# Shaping an antibody against an Erwinia billingiae protein

We begin with an antibody Fv modelled against a putative phage-related protein from Erwinia billingiae, possibly just one domain of it. The structures and binding effects that follow are computed predictions, and they may be mistaken.

Target: MVFNDLERYRTKKIVEQFVELHRPPVSIRSLVDITYAIAGQTVELIEIRPSLGNKYSFAKIVYVRTKDVWMVYRTDSRANWRPYDVARTLEAALRMIGTDARECFFG

Starting design: VH: DVQLVESGGGLVQPGGSRKLSCAASGFTFSRADMHWVRQAPEKGLEWVAYINHDGDLKYYADTVKGRFTISRDNPKNTLFLQMTSLRSEDTAMYYCARNRLSVAKPEQASEVWGAGTTVTVSS VL: DIQLTQSPASLAVSLGQRVTISCRASESVTDENGSALQWYQQKPGQPPKLLIYAVDYLASGVPARFSGSGSGTDFSLNIHPVEEDDIAMYFCQQIKNGTITFGGGTKLEIK

Predicted starting complex, target first:
Amino acid sequence: MVFNDLERYRTKKIVEQFVELHRPPVSIRSLVDITYAIAGQTVELIEIRPSLGNKYSFAKIVYVRTKDVWMVYRTDSRANWRPYDVARTLEAALRMIGTDARECFFG
Amino acid sequence: DVQLVESGGGLVQPGGSRKLSCAASGFTFSRADMHWVRQAPEKGLEWVAYINHDGDLKYYADTVKGRFTISRDNPKNTLFLQMTSLRSEDTAMYYCARNRLSVAKPEQASEVWGAGTTVTVSS
Amino acid sequence: DIQLTQSPASLAVSLGQRVTISCRASESVTDENGSALQWYQQKPGQPPKLLIYAVDYLASGVPARFSGSGSGTDFSLNIHPVEEDDIAMYFCQQIKNGTITFGGGTKLEIK
């Protein structure tokens, strides 16, 4: 299943606001930055190191249409996806990641 | 504590081979990008190689391309540098290094370097 | 690879003076996201220590008497006031397109 055009637009707008809030100062972004990707009903949050061309997906958020919830995933120490928590809205899922109460995403 | 310990140096003849190891502890090695940097006696620093966290992105200095291979064993927390076709110009102290720059707190940038291991290429 | 040329190769100054070390790149290391241009300090018998990253950001624990500036091909490390603890080699370093290079180094001594 995939987002329709309105869902994708709204998802993109919300995720872009989160990314912009968490980006480092412009002058550091060649060393480290944050971006995102949306594919199907999945949002990935990605740390990038542009000068080295490296990327690291550190969070994944999947919309489950049948239950109308957003599933949040983290990576473990072997870079496998593991369930982290469930949120009722995309904003709540992103706030959960940004707060990082368990030190799983930005640590 | 975060620690990096290099080993495997020593005396080797020109054209020879040697494999350096770097044992890591005190941090999640499988999420860290790693470097080898060398320093010839009484000389400056020369970056040698880079490997990303899962080993699928590697870069080499032009001076070592085709002769050196960087690799890692994440379950064993170990970084390697396989050196072949060694030349007298490769004589140096070899350091492994982890650079830490967090997206969340870039002002807390820091690095960890080992004490180094010496490779001497001489007949 | 991008070559970094430091000047001077060595210098000696009195305590409390200002030091400026130059680093010139063979091609621009600046883009719309700034410059991945770092400065390192290396004391005798020790591994290098990161001082400054991204031109002008101090690394953790580095005192404010160190500062950096520059863009394009021309960069500087400034130390003011110079203290006895600053006797060391200083290296600039750049990262661009997967290539990492160091400058040749500058030796700082106190008169």

Numbering runs sequentially along each chain. The light chain lies against the target's helical stretch around Ile28 to Leu31, and both chains meet its loop at Ser51 and Leu52. The first two heavy-chain binding loops, CDR-H1 and CDR-H2, face target Asn54, Tyr56 and Ser77, while CDR-H3 reaches toward Val32, Glu47 and Phe106.

Each step edits the incumbent, the best design so far, and is judged against it.

## Around target Leu52, Asn54 and Tyr56

Our first edit is heavy-chain Y50F, at a tyrosine that rests against target Leu52. The modelled interface is essentially unchanged, and we keep the starting design. Phenylalanine makes the same contact, which suggests that the hydroxyl adds little here.

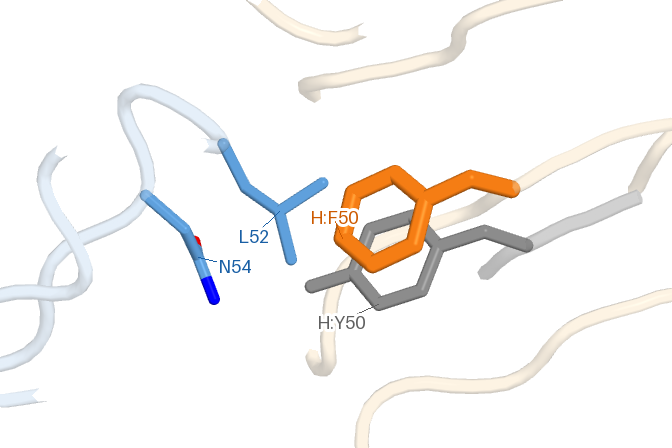
Heavy-chain Y50F near target Leu52 and Asn54, with the old side chain in gray, the new one in orange and the target in blue. Here and below, any dashes link polar atoms that lie close in one sampled model; a bond that most other predictions lack is treated as absent in the text.

Next we pair heavy-chain D33A with light-chain N33S. The aspartate hydrogen-bonds to target Asn54; the asparagine lies against Arg29 and Ser30, with a backbone hydrogen bond to the latter. This pair is expected to hurt. Alanine makes no lasting contact, and serine keeps the packing but loses the backbone bond. Either missing bond could be responsible.

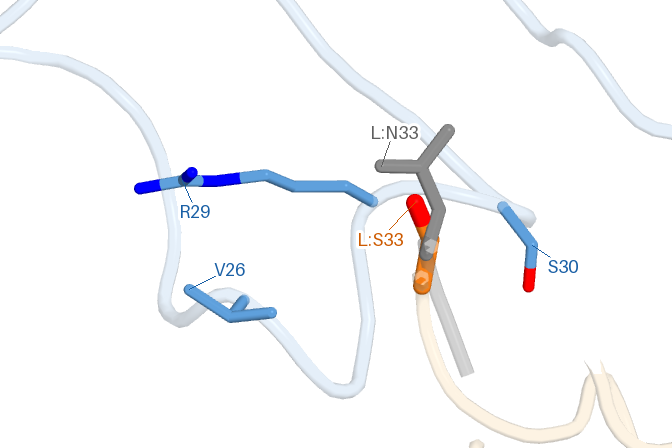
Light-chain N33S beside target Val26, Arg29 and Ser30.

Now consider heavy-chain R31S with light-chain I95Y. The arginine packs against target Tyr56 and Thr75 and hydrogen-bonds to both, as well as to nearby backbone. The isoleucine sits against Ser51 and Leu52. Here the modelled interface deteriorates severely, and no reliable pose emerges. Serine may be too short to replace arginine, or tyrosine too bulky for its site, but we have no dependable contacts to check.

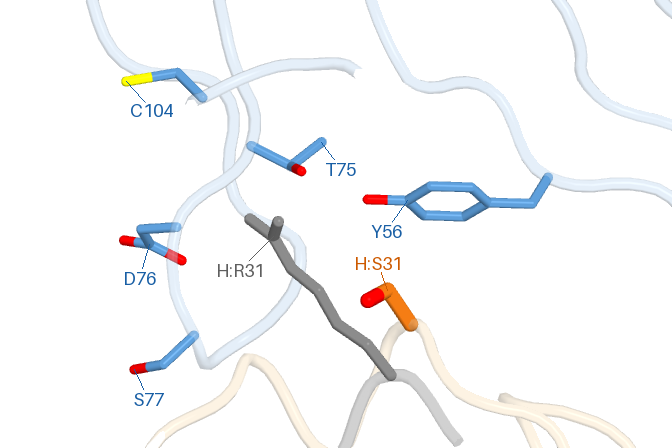
Heavy-chain R31S with target Tyr56, Thr75, Asp76 and Ser77.

## CDR-H3 and the surface around target Phe106

Heavy-chain S102T/E111D changes a serine that grazes target Phe106 and a glutamate with no persistent target contact. The modelled interface improves, and both edits enter the incumbent. Thr102 only brushes target Val32, Glu47 and Gly107, and Asp111 stays out of contact, so the contacts offer little explanation. Perhaps the branched threonine or the shorter acid helps settle the loop.

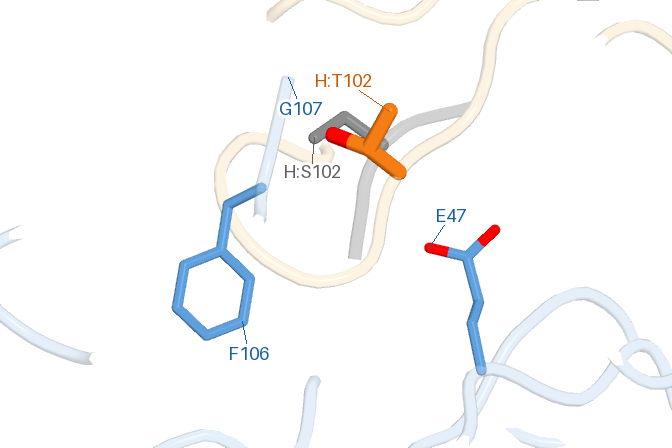
Heavy-chain S102T near target Glu47, Phe106 and Gly107.

With heavy-chain Y50F/V103G, we revisit the tyrosine on target Leu52 and change a valine now nestled against Pro24, Ile34 and Phe106. The combination is expected to hurt badly. Phe50 still meets Leu52, but Gly103 merely skims target His22 and Phe106, and the pose shifts. Since Y50F alone was neutral earlier, glycine is the likely cause: it gives up hydrophobic packing and may loosen the loop.

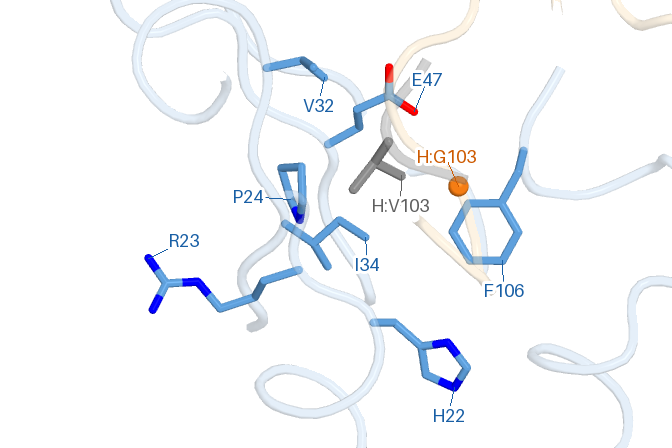
Heavy-chain V103G among target His22, Pro24, Ile34 and Phe106.

One position along, heavy-chain A104M is joined by light-chain I95T. The alanine touches target Phe106, and the isoleucine touches Ser51 and Leu52. The modelled interface deteriorates sharply, leaving no trustworthy pose. Methionine might crowd a space suited to a methyl group, while threonine puts a hydroxyl by a greasy leucine. Both explanations are conjecture.

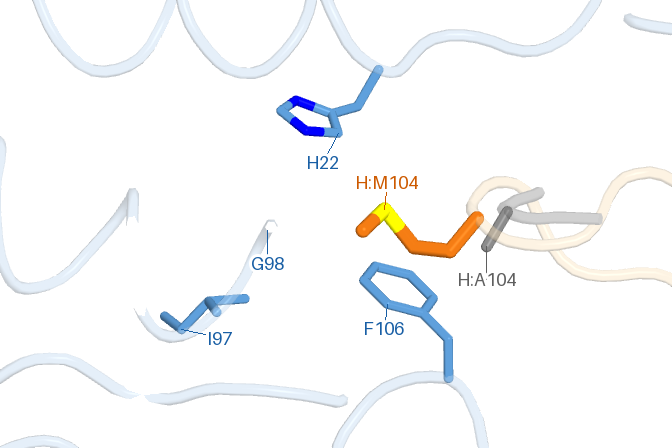
Heavy-chain A104M with target His22, Ile97, Gly98 and Phe106.

Then comes heavy-chain D33S/V103Q. In this incumbent, the aspartate forms a salt bridge with target Arg49 as well as its bond to Asn54, and the valine contacts Pro24, Ile34 and Phe106. These edits are expected to hurt a great deal. Serine loses both polar interactions and scarcely reaches Asn54. Glutamine keeps the valine's neighbours and adds Val32, but brings an amide into nonpolar surroundings. The lost charge pair and that mismatch could both contribute.

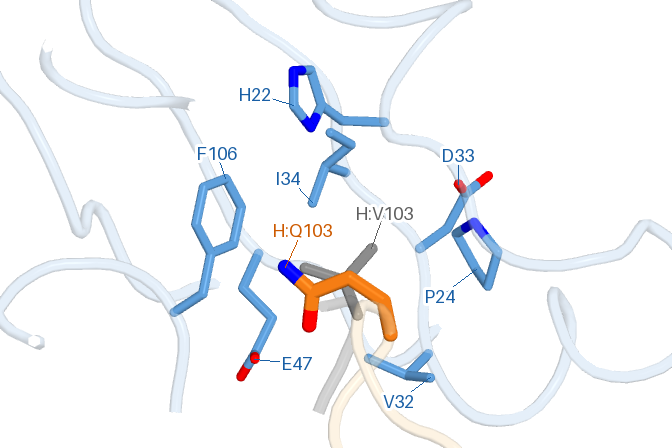
Heavy-chain V103Q among target Pro24, Val32, Ile34 and Phe106.

## The rim of the interface

We turn to heavy-chain R31F with light-chain N97R. The arginine hydrogen-bonds to target Tyr56 and Thr75, while the asparagine bonds to Ser51, backbone to backbone. The modelled interface deteriorates. Light-chain Arg97 preserves its backbone bond, whereas heavy-chain Phe31 lies against target Tyr56, Asp76 and Ser77 without any hydrogen bonds. Packing may be a poor substitute on this polar patch, although the new light-chain charge could also matter.

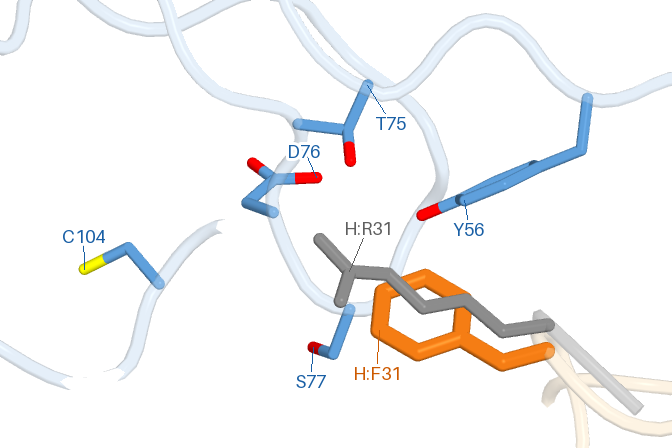
Heavy-chain R31F beside target Tyr56, Thr75, Asp76 and Ser77.

Heavy-chain E107K reverses the charge of a CDR-H3 residue that has no stable contact with the target. It is expected to help, and the lysine is carried forward. Lys107 itself only grazes target Pro25, but its neighbours adjust. Heavy-chain Pro106 now packs against target Pro24 and Pro25, and heavy-chain Val103 trades its Pro24 contact for a backbone hydrogen bond to Glu47. The benefit therefore seems to come from how the loop sits.

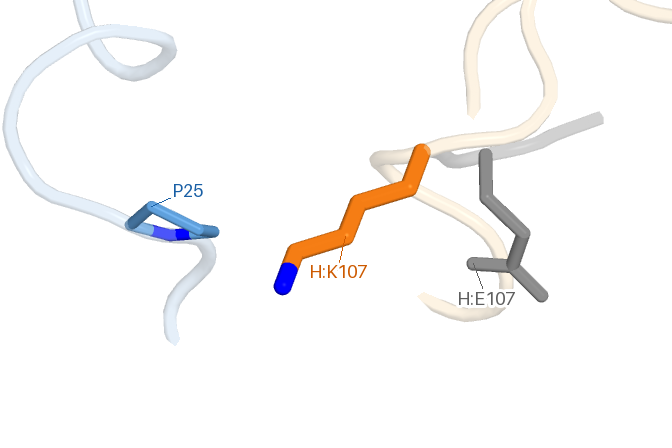
Heavy-chain E107K near target Pro25.

Take heavy-chain L57K together with light-chain N33Y. The leucine leans on target Asn54, and the asparagine on Arg29 and Ser30. We see the modelled interface deteriorate greatly. Lysine moves to target Gly53 and bonds to its backbone, while tyrosine keeps the old contacts and adds Pro50. Target Asn54 loses its bond to heavy-chain His53 and gains one to Tyr50. That rearrangement may be costly, but the contacts do not readily explain so large a drop.

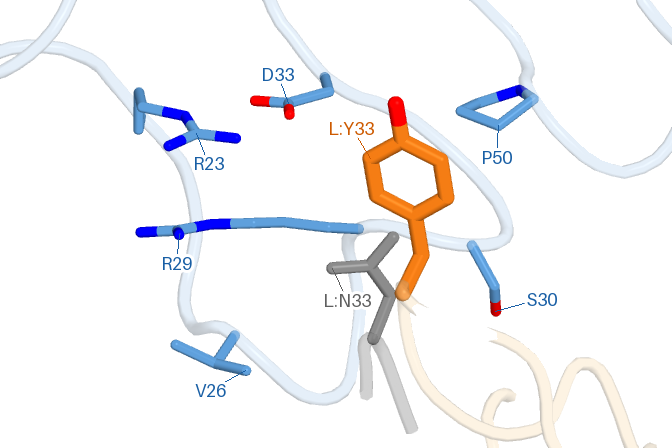
Light-chain N33Y with target Val26, Arg29, Ser30 and Pro50.

## The target strands and the loop between them

Heavy-chain Y50P and light-chain I95L change two residues that both press on target Leu52, with the isoleucine also touching Ser51. Together they are expected to hurt severely. Proline makes no sustained contact, and leucine meets target Leu31 instead. Heavy-chain Arg31, Asn52 and Tyr59 also lose hydrogen bonds, to target Tyr56, Asn54 and Leu52 respectively. Uncovering Leu52 from both sides probably unsettles the region, and proline may also distort its own strand.

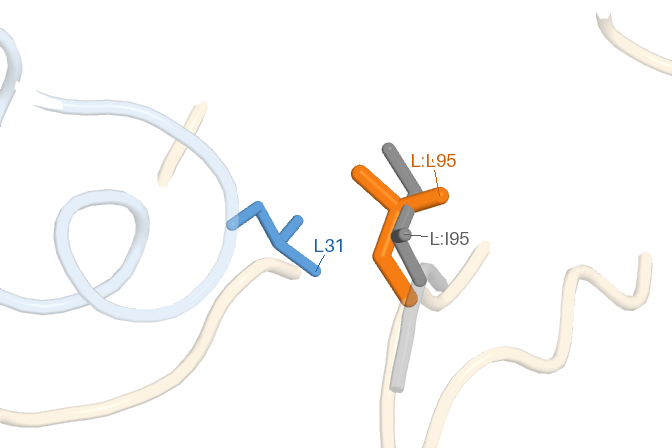
Light-chain I95L near target Leu31, with the old binder laid onto the new pose.

In heavy-chain D33E/S110E, we lengthen the acid that pairs with target Arg49 and bonds to Asn54, and replace a serine that makes no regular contact. The modelled interface improves, and both glutamates join the incumbent. Glu33 keeps the salt bridge and packs against Arg49 and Asn54, though its hydrogen bond to Asn54 is gone. The extra methylene plausibly gives a snugger fit. Glu110 remains clear of the target, but an indirect contribution cannot be excluded.

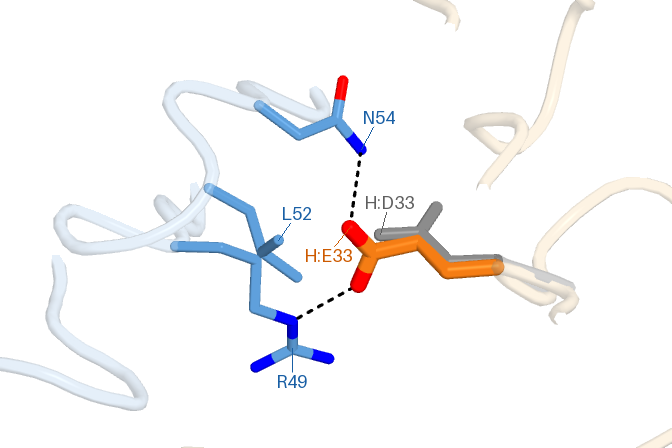
Heavy-chain D33E with target Arg49, Leu52 and Asn54.

Heavy-chain R31L/Y50W comes next. The arginine now lies on target Tyr56, bonding to it and to the backbone of Phe105; the tyrosine still covers Leu52. The modelled interface deteriorates drastically, and no pose can be assigned with confidence. Leucine's side chain cannot supply those hydrogen bonds, and tryptophan may overfill a site that accepts a single ring. We cannot separate the two effects.

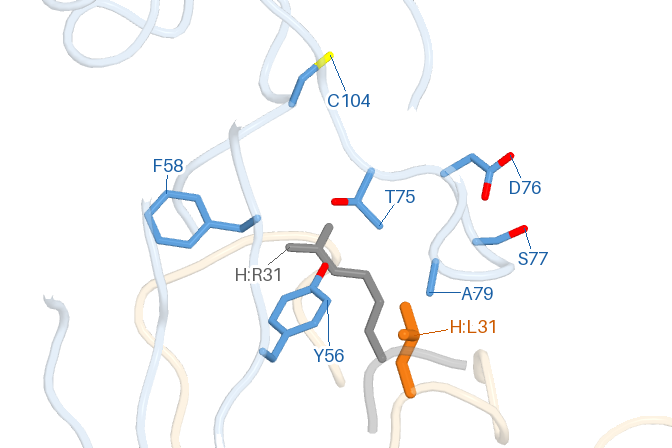
Heavy-chain R31L near target Tyr56, Phe58, Thr75 and Ser77.

Now we combine heavy-chain N52M with light-chain G34R. The asparagine packs against and hydrogen-bonds to target Asn54, while the glycine just brushes Val26, Ser27 and Ser30. This step is expected to hurt considerably. Methionine touches Asn54 and Tyr56 without the hydrogen bond, and heavy-chain His53 loses its bond to Asn54 too. The new arginine lies against target Val26 and Arg29. A disrupted polar network, or two positive charges brought together, could account for the loss.

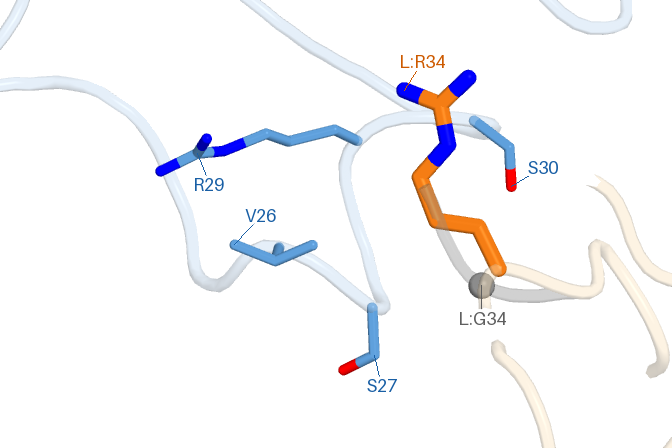
Light-chain G34R beside target Val26, Ser27, Arg29 and Ser30.

## The target's C-terminus and nearby hydrophobic patch

Heavy-chain R100D replaces an arginine that hydrogen-bonds to the backbone of target Gly107. The modelled interface deteriorates. Aspartate finds no steady partner, and heavy-chain Arg31 exchanges its bond to target Phe105 for one to Thr75. Arginine's reach and ability to donate hydrogen bonds probably suit this spot. Gly107 ends the modelled chain, so its terminal carboxylate might also repel an acid.

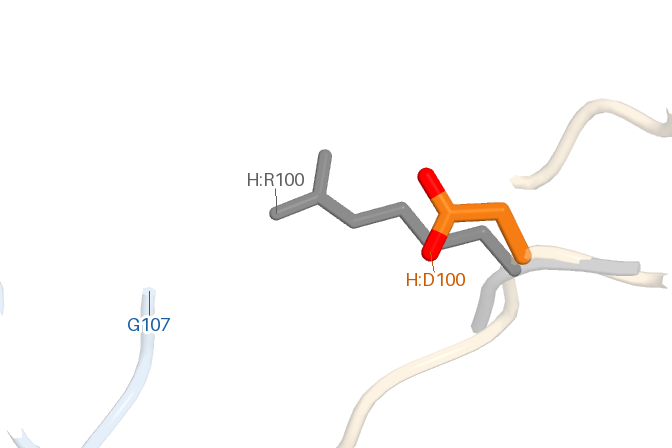
Heavy-chain R100D near target Gly107.

We also try heavy-chain V103I with light-chain N33E. The valine contacts target Asp33, Ile34, Glu47 and Phe106, with a backbone bond to Glu47. The asparagine contacts Arg29 and Ser30, with a backbone bond to Ser30. The pairing is expected to hurt. Isoleucine reaches target Phe58 as well but loses the bond to Glu47, while glutamate retains only packing against Arg29, with no salt bridge. Each edit costs a backbone hydrogen bond, which may outweigh the added packing.

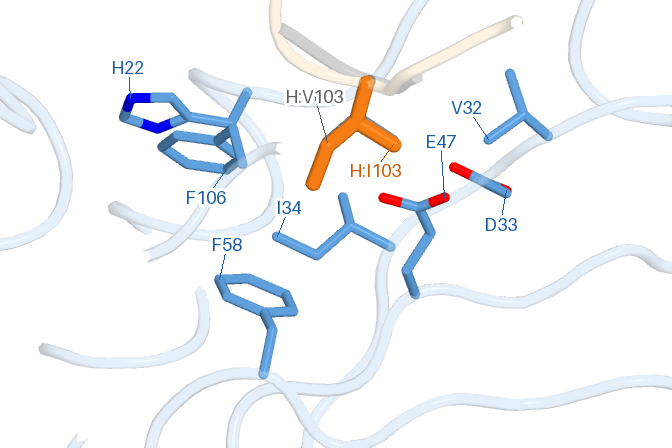
Heavy-chain V103I among target Asp33, Ile34, Glu47, Phe58 and Phe106.

## What this target asks of a binder

The best design carries heavy-chain D33E/S102T/E107K/S110E/E111D and the original light chain. Its modelled interface is greatly improved over the start, and the pose is predicted with confidence.

Final design: VH: DVQLVESGGGLVQPGGSRKLSCAASGFTFSRAEMHWVRQAPEKGLEWVAYINHDGDLKYYADTVKGRFTISRDNPKNTLFLQMTSLRSEDTAMYYCARNRLTVAKPKQAEDVWGAGTTVTVSS VL: DIQLTQSPASLAVSLGQRVTISCRASESVTDENGSALQWYQQKPGQPPKLLIYAVDYLASGVPARFSGSGSGTDFSLNIHPVEEDDIAMYFCQQIKNGTITFGGGTKLEIK

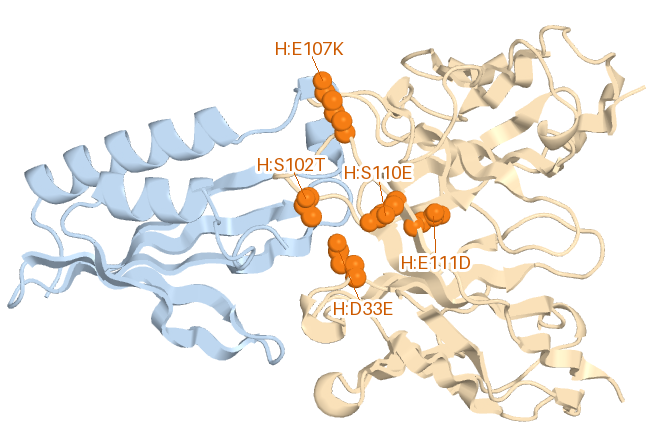
The whole final complex, with the target in pale blue, the binder in pale orange and side chains that differ from the start as orange spheres.

On the polar face, the predictions favor an acid at heavy-chain 33 for target Arg49, with glutamate in the best design. They favor arginines at heavy-chain 31 and 100, reaching target Tyr56 and the C-terminal backbone, and hydrogen-bonding Asn52 and His53 on the heavy chain around target Asn54.

For packing, they favor tyrosine or phenylalanine at heavy-chain 50 and isoleucine at light-chain 95 against target Leu52, plus compact heavy-chain Val103 and Ala104 against Phe106. Along the target's helix, they favor keeping light-chain Asn33 and Gly34. Most of these preferences come from paired edits, so individual assignments remain tentative.

The predictions also reward changes to CDR-H3 residues that hardly touch the target, most clearly lysine at heavy-chain 107. They discourage removing the charge pair with target Arg49, putting an acid at heavy-chain 100, stripping the side chain from heavy-chain 103, and trading established hydrogen bonds for extra bulk.